# Nanobody design against a Bacillaceae FeS cluster biogenesis domain-containing protein

Target sequence: MKLFITPEAEKQIKQKMRVNHSIVTLKYETEGCGCAVSGIPTLELINQQQVNEEDYVRVATDAMDVYIEKTKLVFFDDEMKIDYLQEKQIFRLSSPSEILNGRMSCQIN

Starting nanobody, numbered sequentially like the target: QVQLQESGGGLVQPGGSLRLSCAASGSTSSIRRTGWYRQAPGKQRELVAAILRRGFAFYADSVKGRFTISRDNAKNTVYLQMNSLKPEDTAVYYCTAPQRRGQLAYWGQGTQVTVSS

The predicted pose of the binder on its target:
């Protein structure tokens, strides 16, 4: 998987990091019923104790490692970018073919 | 809207092989991101394998080296080749293929795989 984080997005993520919430995840919150699942991607800063290799895939980037829940991989692309929209003060997750979330929040959990 | 049809399940002896199919129909979108999940009785549904738009394939540790996910874009179908099957692989297997726009996933009805002597 390839993930690019723009310099401004990296700066904004690092400004939100805390000693006990320094692990960057792309979370996909889902609502499940029998035949359909919907949700949106979010950035989440979590504690190191919450991440494990059984439940997460580590995606290395030049900026920082990003973790994705294994069960949610199908909702992401194998080529993605995280950037930061200065005028709206929000993140964006995109791929070459589509915008996955044009108003992506970064949450501390 | 996408309709999914899972097939290829059955009863097989340990060490045997099965190939599951996940065929999409009723949509103008091809399945570009597809995952196979399984659920055994009393357990949570777990990811088995996924194939993404550019062909990145992911496998659960429990199936690495035994299972292979592949995609045939012309047939709008994703396959899960399951080799060296074990009793612990017994489960209902489901596929999902997100809609165009990347925010919705549709689950298939599931296909039963039983690995027993």
């Amino acid at each position: 998987m390839k993930l690019f984080i723009t310099p401004e997005a990296e700066k904004q993520i690092k400004q939100k990091m805390r000693v006990n919430h320094s692990i960057v995840t792309l979370k996909y919150e889902t609502e499940g019923c029998g035949c359909a699942v919907s949700g949106i991607p979010t950035l989440e800063l979590i504690n190191q104790q919450q991440v494990n290799e059984e439940d997460y895939v580590r995606v290395a980037t030049d900026a920082m490692d990003v973790y994705i829940e294994k069960t949610k991989l199908v909702f992401f692309d194998d080529e993605m970018k995280i950037d930061y929209l200065q005028e709206k003060q929000i993140f964006r997750l995109s791929s070459p073919s589509e915008i996955l979330n044009g108003r992506m929040s970064c949450q501390i959990n | 809207q996408v309709q999914l049809q899972e097939s290829g399940g059955g009863l097989v002896q340990p060490g045997g092989s099965l190939r599951l199919s996940c065929a999409a129909s009723g949509s103008t979108s091809s399945i570009r991101r597809t995952g196979w999940y399984r659920q055994a009785p009393g357990k949570q549904r777990e990811l088995v394998a996924a194939i993404l738009r550019r062909g990145f394939a992911f496998y659960a540790d429990s199936v690495k080296g035994r299972f292979t996910i592949s995609r045939d874009n012309a047939k709008n179908t994703v396959y899960l080749q399951m080799n060296s099957l074990k009793p612990e692989d017994t489960a209902v297997y489901y596929c999902t293929a997100p809609q165009r726009r990347g925010q919705l996933a549709y689950w298939g009805q599931g296909t039963q795989v039983t690995v027993s002597s």

All structures and binding outcomes here are computer predictions, not measurements.

## F56I, F58I

Problem: With the starting nanobody as the reference, what do two CDR2 isoleucines do?

Solution: The design ranks far lower, with no reliable pose. In the reference, F56 rests against target M1 and D78, and F58 against target V57, K70 and L73. Isoleucine may not replace a ring's broad surface at one or both sites.

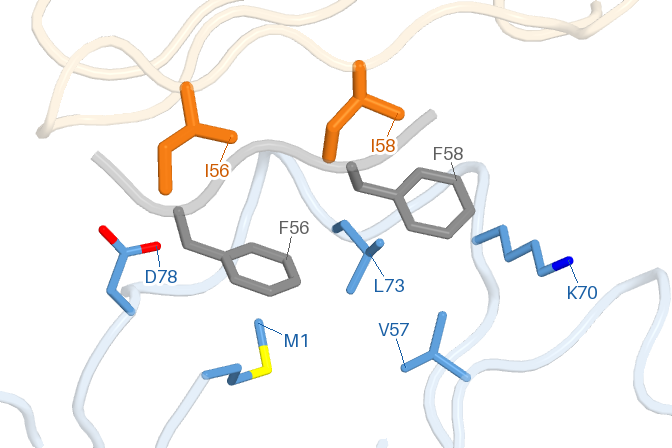
F56I and F58I near target M1, L73 and D78, with old side chains gray, new ones orange and target residues blue. Only one of the repeated predictions is pictured each time, with dashes for its possible hydrogen bonds; the discussion ignores those that don't recur across predictions.

## G35L, R54L, F56N, F58W

Problem: How do these CDR1 and CDR2 changes fare together?

Solution: Predicted binding is greatly reduced, and placement is uncertain. Leucine cannot keep R54's salt bridge to target E79, both phenylalanines are replaced, and L35 adds bulk near target V74. Any of these could be responsible.

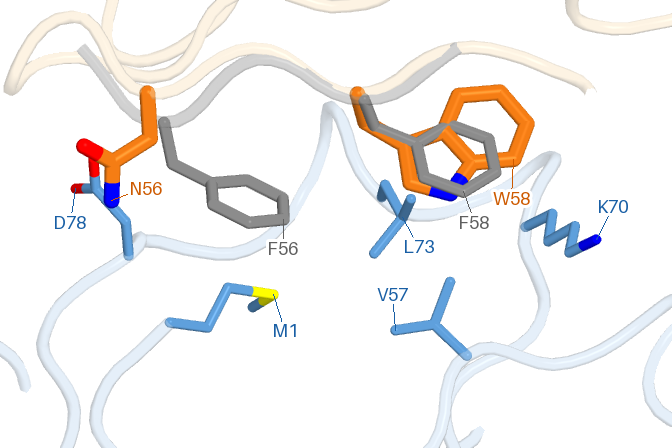
F58W and F56N overlaid on the reference pose, near target M1, L73 and D78.

## R101F

Problem: What follows from swapping this CDR3 arginine for phenylalanine?

Solution: The change is predicted to be helpful, and this design becomes the reference. R101 only grazed target E98. F101 lies against target I40, P41, L100 and N101, and its backbone hydrogen-bonds to E98. Covering this partly nonpolar patch apparently outweighs binder R33's lost contacts with target F75 and F76.

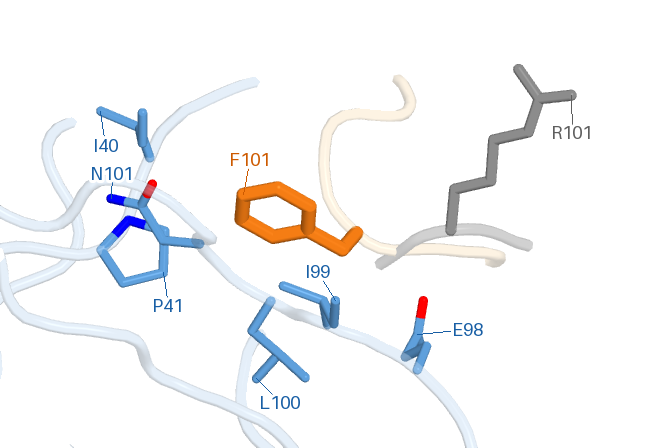
R101F among target I40, P41, E98 and L100.

## R33L, L52F

Problem: How does the design rank with leucine in CDR1 and phenylalanine in CDR2?

Solution: It ranks lower. F52 extends leucine's contact with target D78 to M1, L73, F76 and D77. However, L33 gives up arginine's salt bridge to target E98 and hydrogen bond to the V74 backbone, which may cost more than the ring gains.

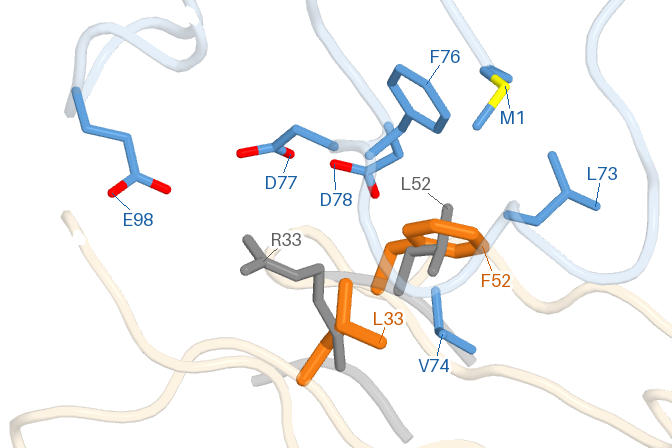
L52F and R33L near target L73, V74, D78 and E98.

## G35S, G55Y, F56W, L104T

Problem: What happens when two glycines, a ring and a leucine change together?

Solution: The design scores far below the reference and has no dependable pose. G55's backbone bonded to target D78, beside F56, and larger residues might distort this turn. The changes near target V74 (G35S) and S38 (L104T) could also matter.

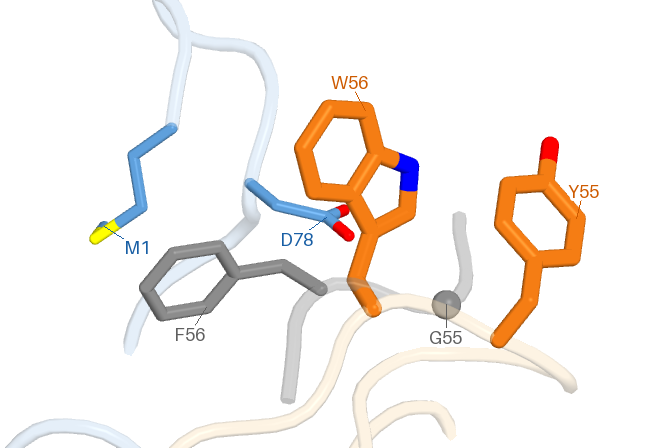
F56W and G55Y overlaid on the reference pose, near target M1 and D78.

## R54S, F58Y

Problem: What do two hydroxyl-bearing side chains bring to CDR2?

Solution: Predicted binding is reduced. S54 hydrogen-bonds to target D78 and removes a like charge near K2, but loses the E79 salt bridge. Y58 keeps target K70 and L73 while losing V57. The missing charge pair is a plausible cause.

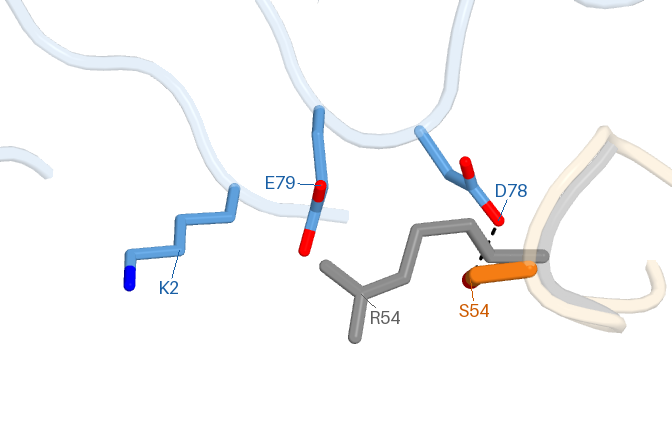
R54S near target K2, D78 and E79.

## R32M, L52W

Problem: How do methionine at 32 and tryptophan at 52 compare with the reference?

Solution: The design is superior by the score and becomes the reference. Where leucine met only target D78, W52 also covers M1, L73 and D77 and hydrogen-bonds to the F76 backbone, something phenylalanine's ring cannot do. M32 merely brushes target S97 and E98, where R32 had no stable contact, so tryptophan seems the likelier contributor.

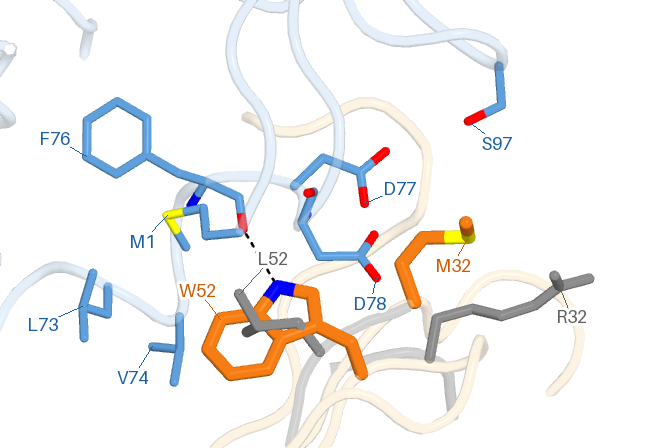
L52W and R32M near target M1, L73, F76, D78 and S97.

## R33A, F58Y, P98K, A105L

Problem: What results from changes across all three loops?

Solution: Predicted binding is improved, and all four carry into the new reference. A33 surrenders arginine's contacts with target F75, F76 and E98, but binder K98 now pairs with target E98 while keeping proline's contacts with V74 and F75. L105 adds target V74 to alanine's F75 contact, and the ring at 58 retains only L73. CDR3 may be taking over R33's role.

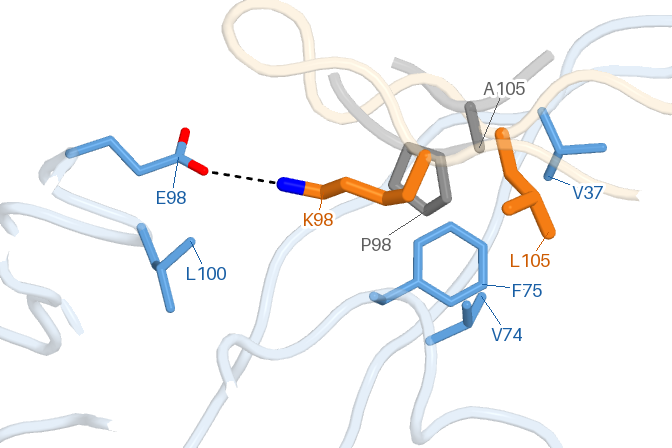
A105L and P98K near target V37, V74, F75 and E98.

## G35R, L104K

Problem: What is the effect of two more positive charges?

Solution: The pair is predicted to be very harmful, leaving no trustworthy pose. G35 sat just at target V74, and L104 lay against target S38. Neither contact offers an acidic partner, and arginine may also crowd the target helix.

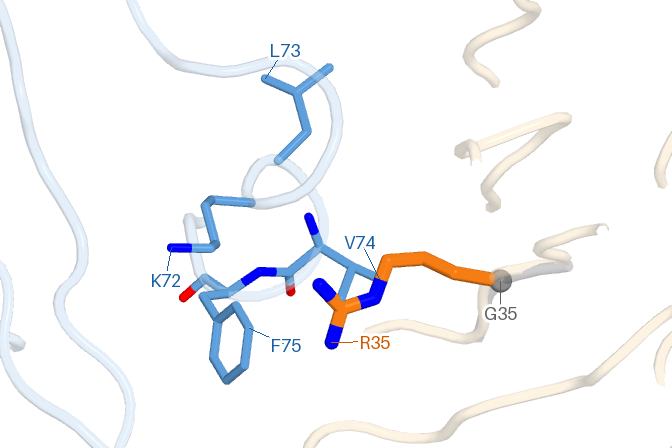
G35R overlaid on the reference pose, near target L73, V74 and F75.

## Y58T, G102D

Problem: How do threonine in CDR2 and aspartate in CDR3 fare?

Solution: The design ranks far lower, without a settled pose. Threonine removes the ring from target L73, while aspartate adds charge where glycine skimmed target S38. Either could be costly.

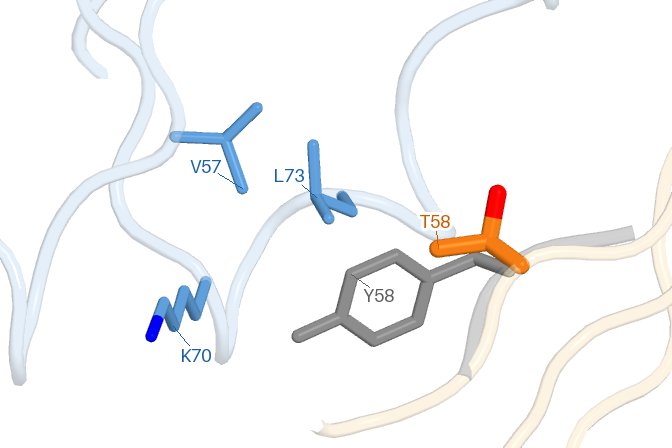
Y58T overlaid on the reference pose, near target V57, K70 and L73.

## Y58Q, L104I

Problem: What about glutamine at 58, with a leucine isomer at 104?

Solution: The design is far inferior by the score, and its pose is unresolved. A polar amide probably covers target L73 less well than a ring, though isoleucine's different branching beside target S38 may contribute.

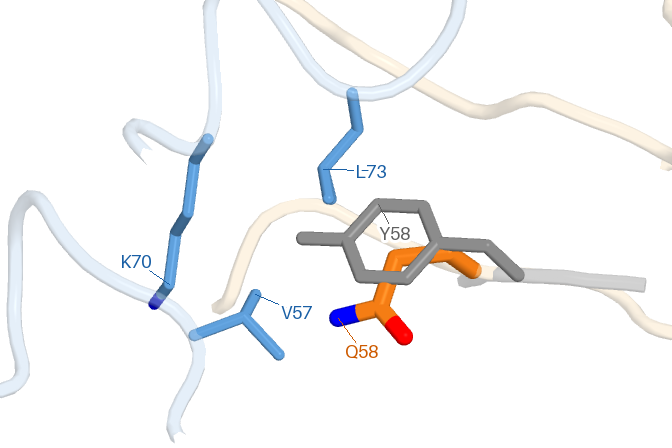
Y58Q near target V57, K70 and L73.

## F56T, R100Y

Problem: What happens when CDR2 loses a ring and CDR3 gains one?

Solution: The design scores above the reference and replaces it. T56 drops phenylalanine's contact with target M1 but hydrogen-bonds to D78 through its hydroxyl. Y100 adds target S97 to arginine's E98 contact. Binder M32 also settles against target F75, F76 and D77, while K98 loses its salt bridge. Neither change can be credited alone, but position 56 evidently needs no ring.

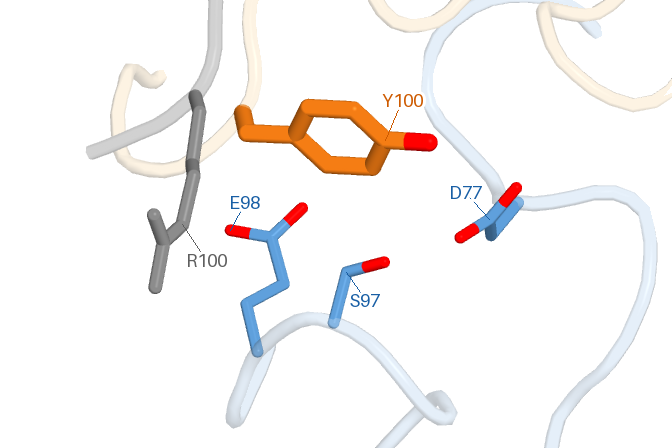
R100Y near target D77, S97 and E98.

## W52R

Problem: How does arginine at 52 fare near two target aspartates?

Solution: Predicted binding is sharply reduced, with no credible pose. W52 covered target M1, L73, D77 and D78 and bonded to the F76 backbone. Complementary charge apparently cannot replace that broad, rigid surface.

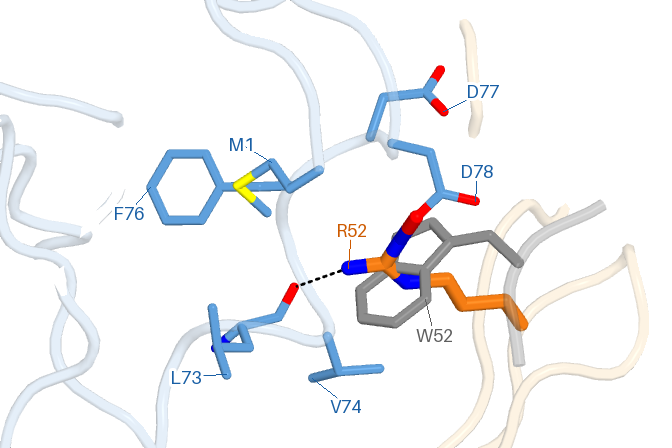
W52R near target L73, F76, D77 and D78.

## K98L, Y100F, L104V, L105V

Problem: What do four nonpolar changes do in CDR3?

Solution: The design ranks far lower. L98 and V105 both keep target F75 but lose V74, and F100 keeps target E98 but loses S97. V104 gains target A36, and V105 gains V37. Shorter side chains may leave V74 poorly covered, though no change is isolated.

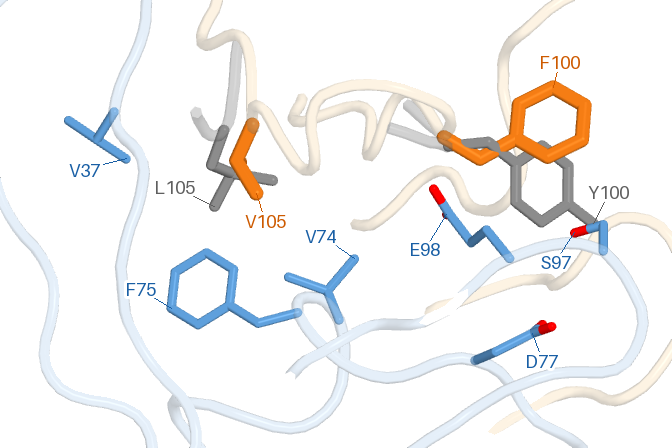
L105V and Y100F near target V74, F75, S97 and E98.

## Y58E, Y100H

Problem: What follows from replacing these two tyrosines?

Solution: The design scores far below the reference and cannot be placed reliably. Glutamate puts charge where a ring met nonpolar target L73, a likely mismatch. Histidine also offers less surface to target S97 and E98.

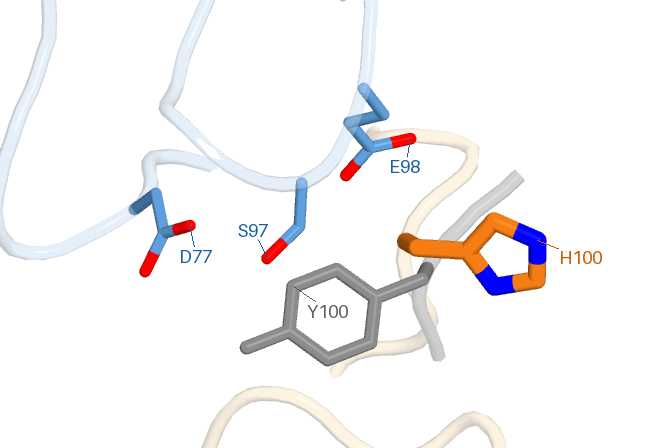
Y100H overlaid on the reference pose, near target D77, S97 and E98.

## R54N, Y58S

Problem: How do two smaller polar residues perform in CDR2?

Solution: They are predicted to be very harmful, and no clear pose emerges. Asparagine cannot reproduce R54's salt bridges, now with target D77 and D78, and serine probably leaves target L73 uncovered.

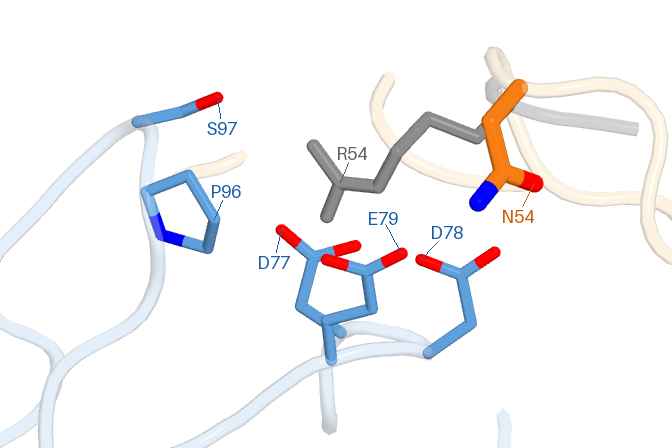
R54N overlaid on the reference pose, near target D77, D78 and E79.

## Y58F, Q103M

Problem: What does removing a hydroxyl and an amide do?

Solution: Predicted binding is essentially unchanged, and the reference stays. F58 adds target V57 and K70 to L73. M103 keeps glutamine's contacts with target Y28 and S38 but loses the hydrogen bond to G39. The effects may be small or may cancel.

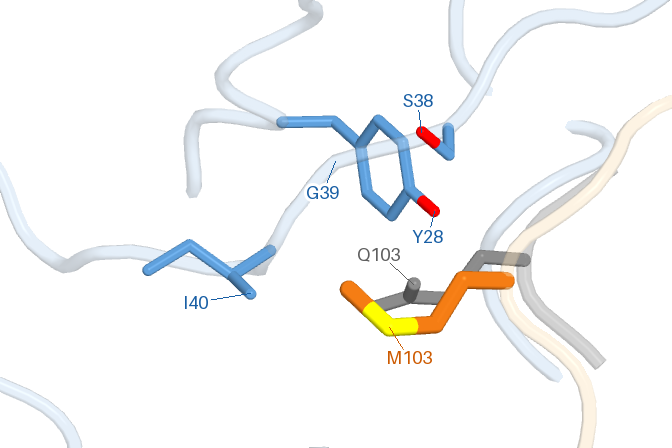
Q103M near target Y28, S38 and G39.

## M32R

Problem: What happens when position 32 returns to arginine?

Solution: The change is predicted to be harmless, ranking about level, and is not kept. R32 trades methionine's packing against target F75 and F76 for a hydrogen bond to the F75 backbone and an E98 salt bridge. This supports W52 as the source of the earlier R32M, L52W gain.

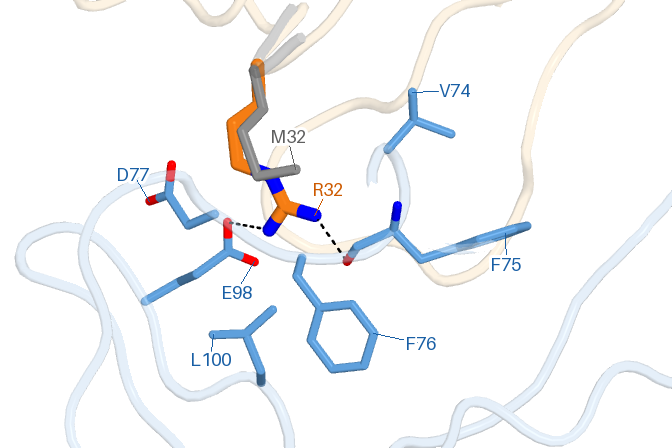
M32R near target F75, F76, D77 and E98.

## What this target wants from a binder

The best design carries R32M, R33A, L52W, F56T, F58Y, P98K, R100Y, R101F and A105L. It ranks far above the start, with a confidently predicted interface.

Its sequence: QVQLQESGGGLVQPGGSLRLSCAASGSTSSIMATGWYRQAPGKQRELVAAIWRRGTAYYADSVKGRFTISRDNAKNTVYLQMNSLKPEDTAVYYCTAKQYFGQLLYWGQGTQVTVSS

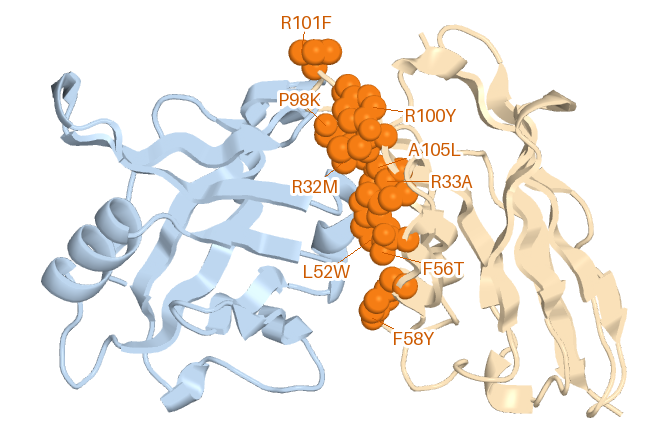
The final complex, with the target pale blue, the nanobody pale orange and changed side chains as orange spheres.

The predictions favor covering target L73, V74 and F75 with binder W52, phenylalanine or tyrosine at 58, and the long side chains of K98 and L105, supported by framework Y37 and L47. At the target's acidic D77–E79 stretch, they favor binder R54 and accept a small hydrogen bond donor, T56. Near target S97 and E98, they favor the rings of Y100 and F101. Binder position 32 accepts methionine or arginine.

Single changes give the firmest lessons: prefer phenylalanine to arginine at 101, and avoid arginine at 52. Combined changes suggest keeping G35, R54 and L104, and avoiding nonaromatic residues at 58 or shorter ones at 98 and 105, although their individual effects remain unresolved.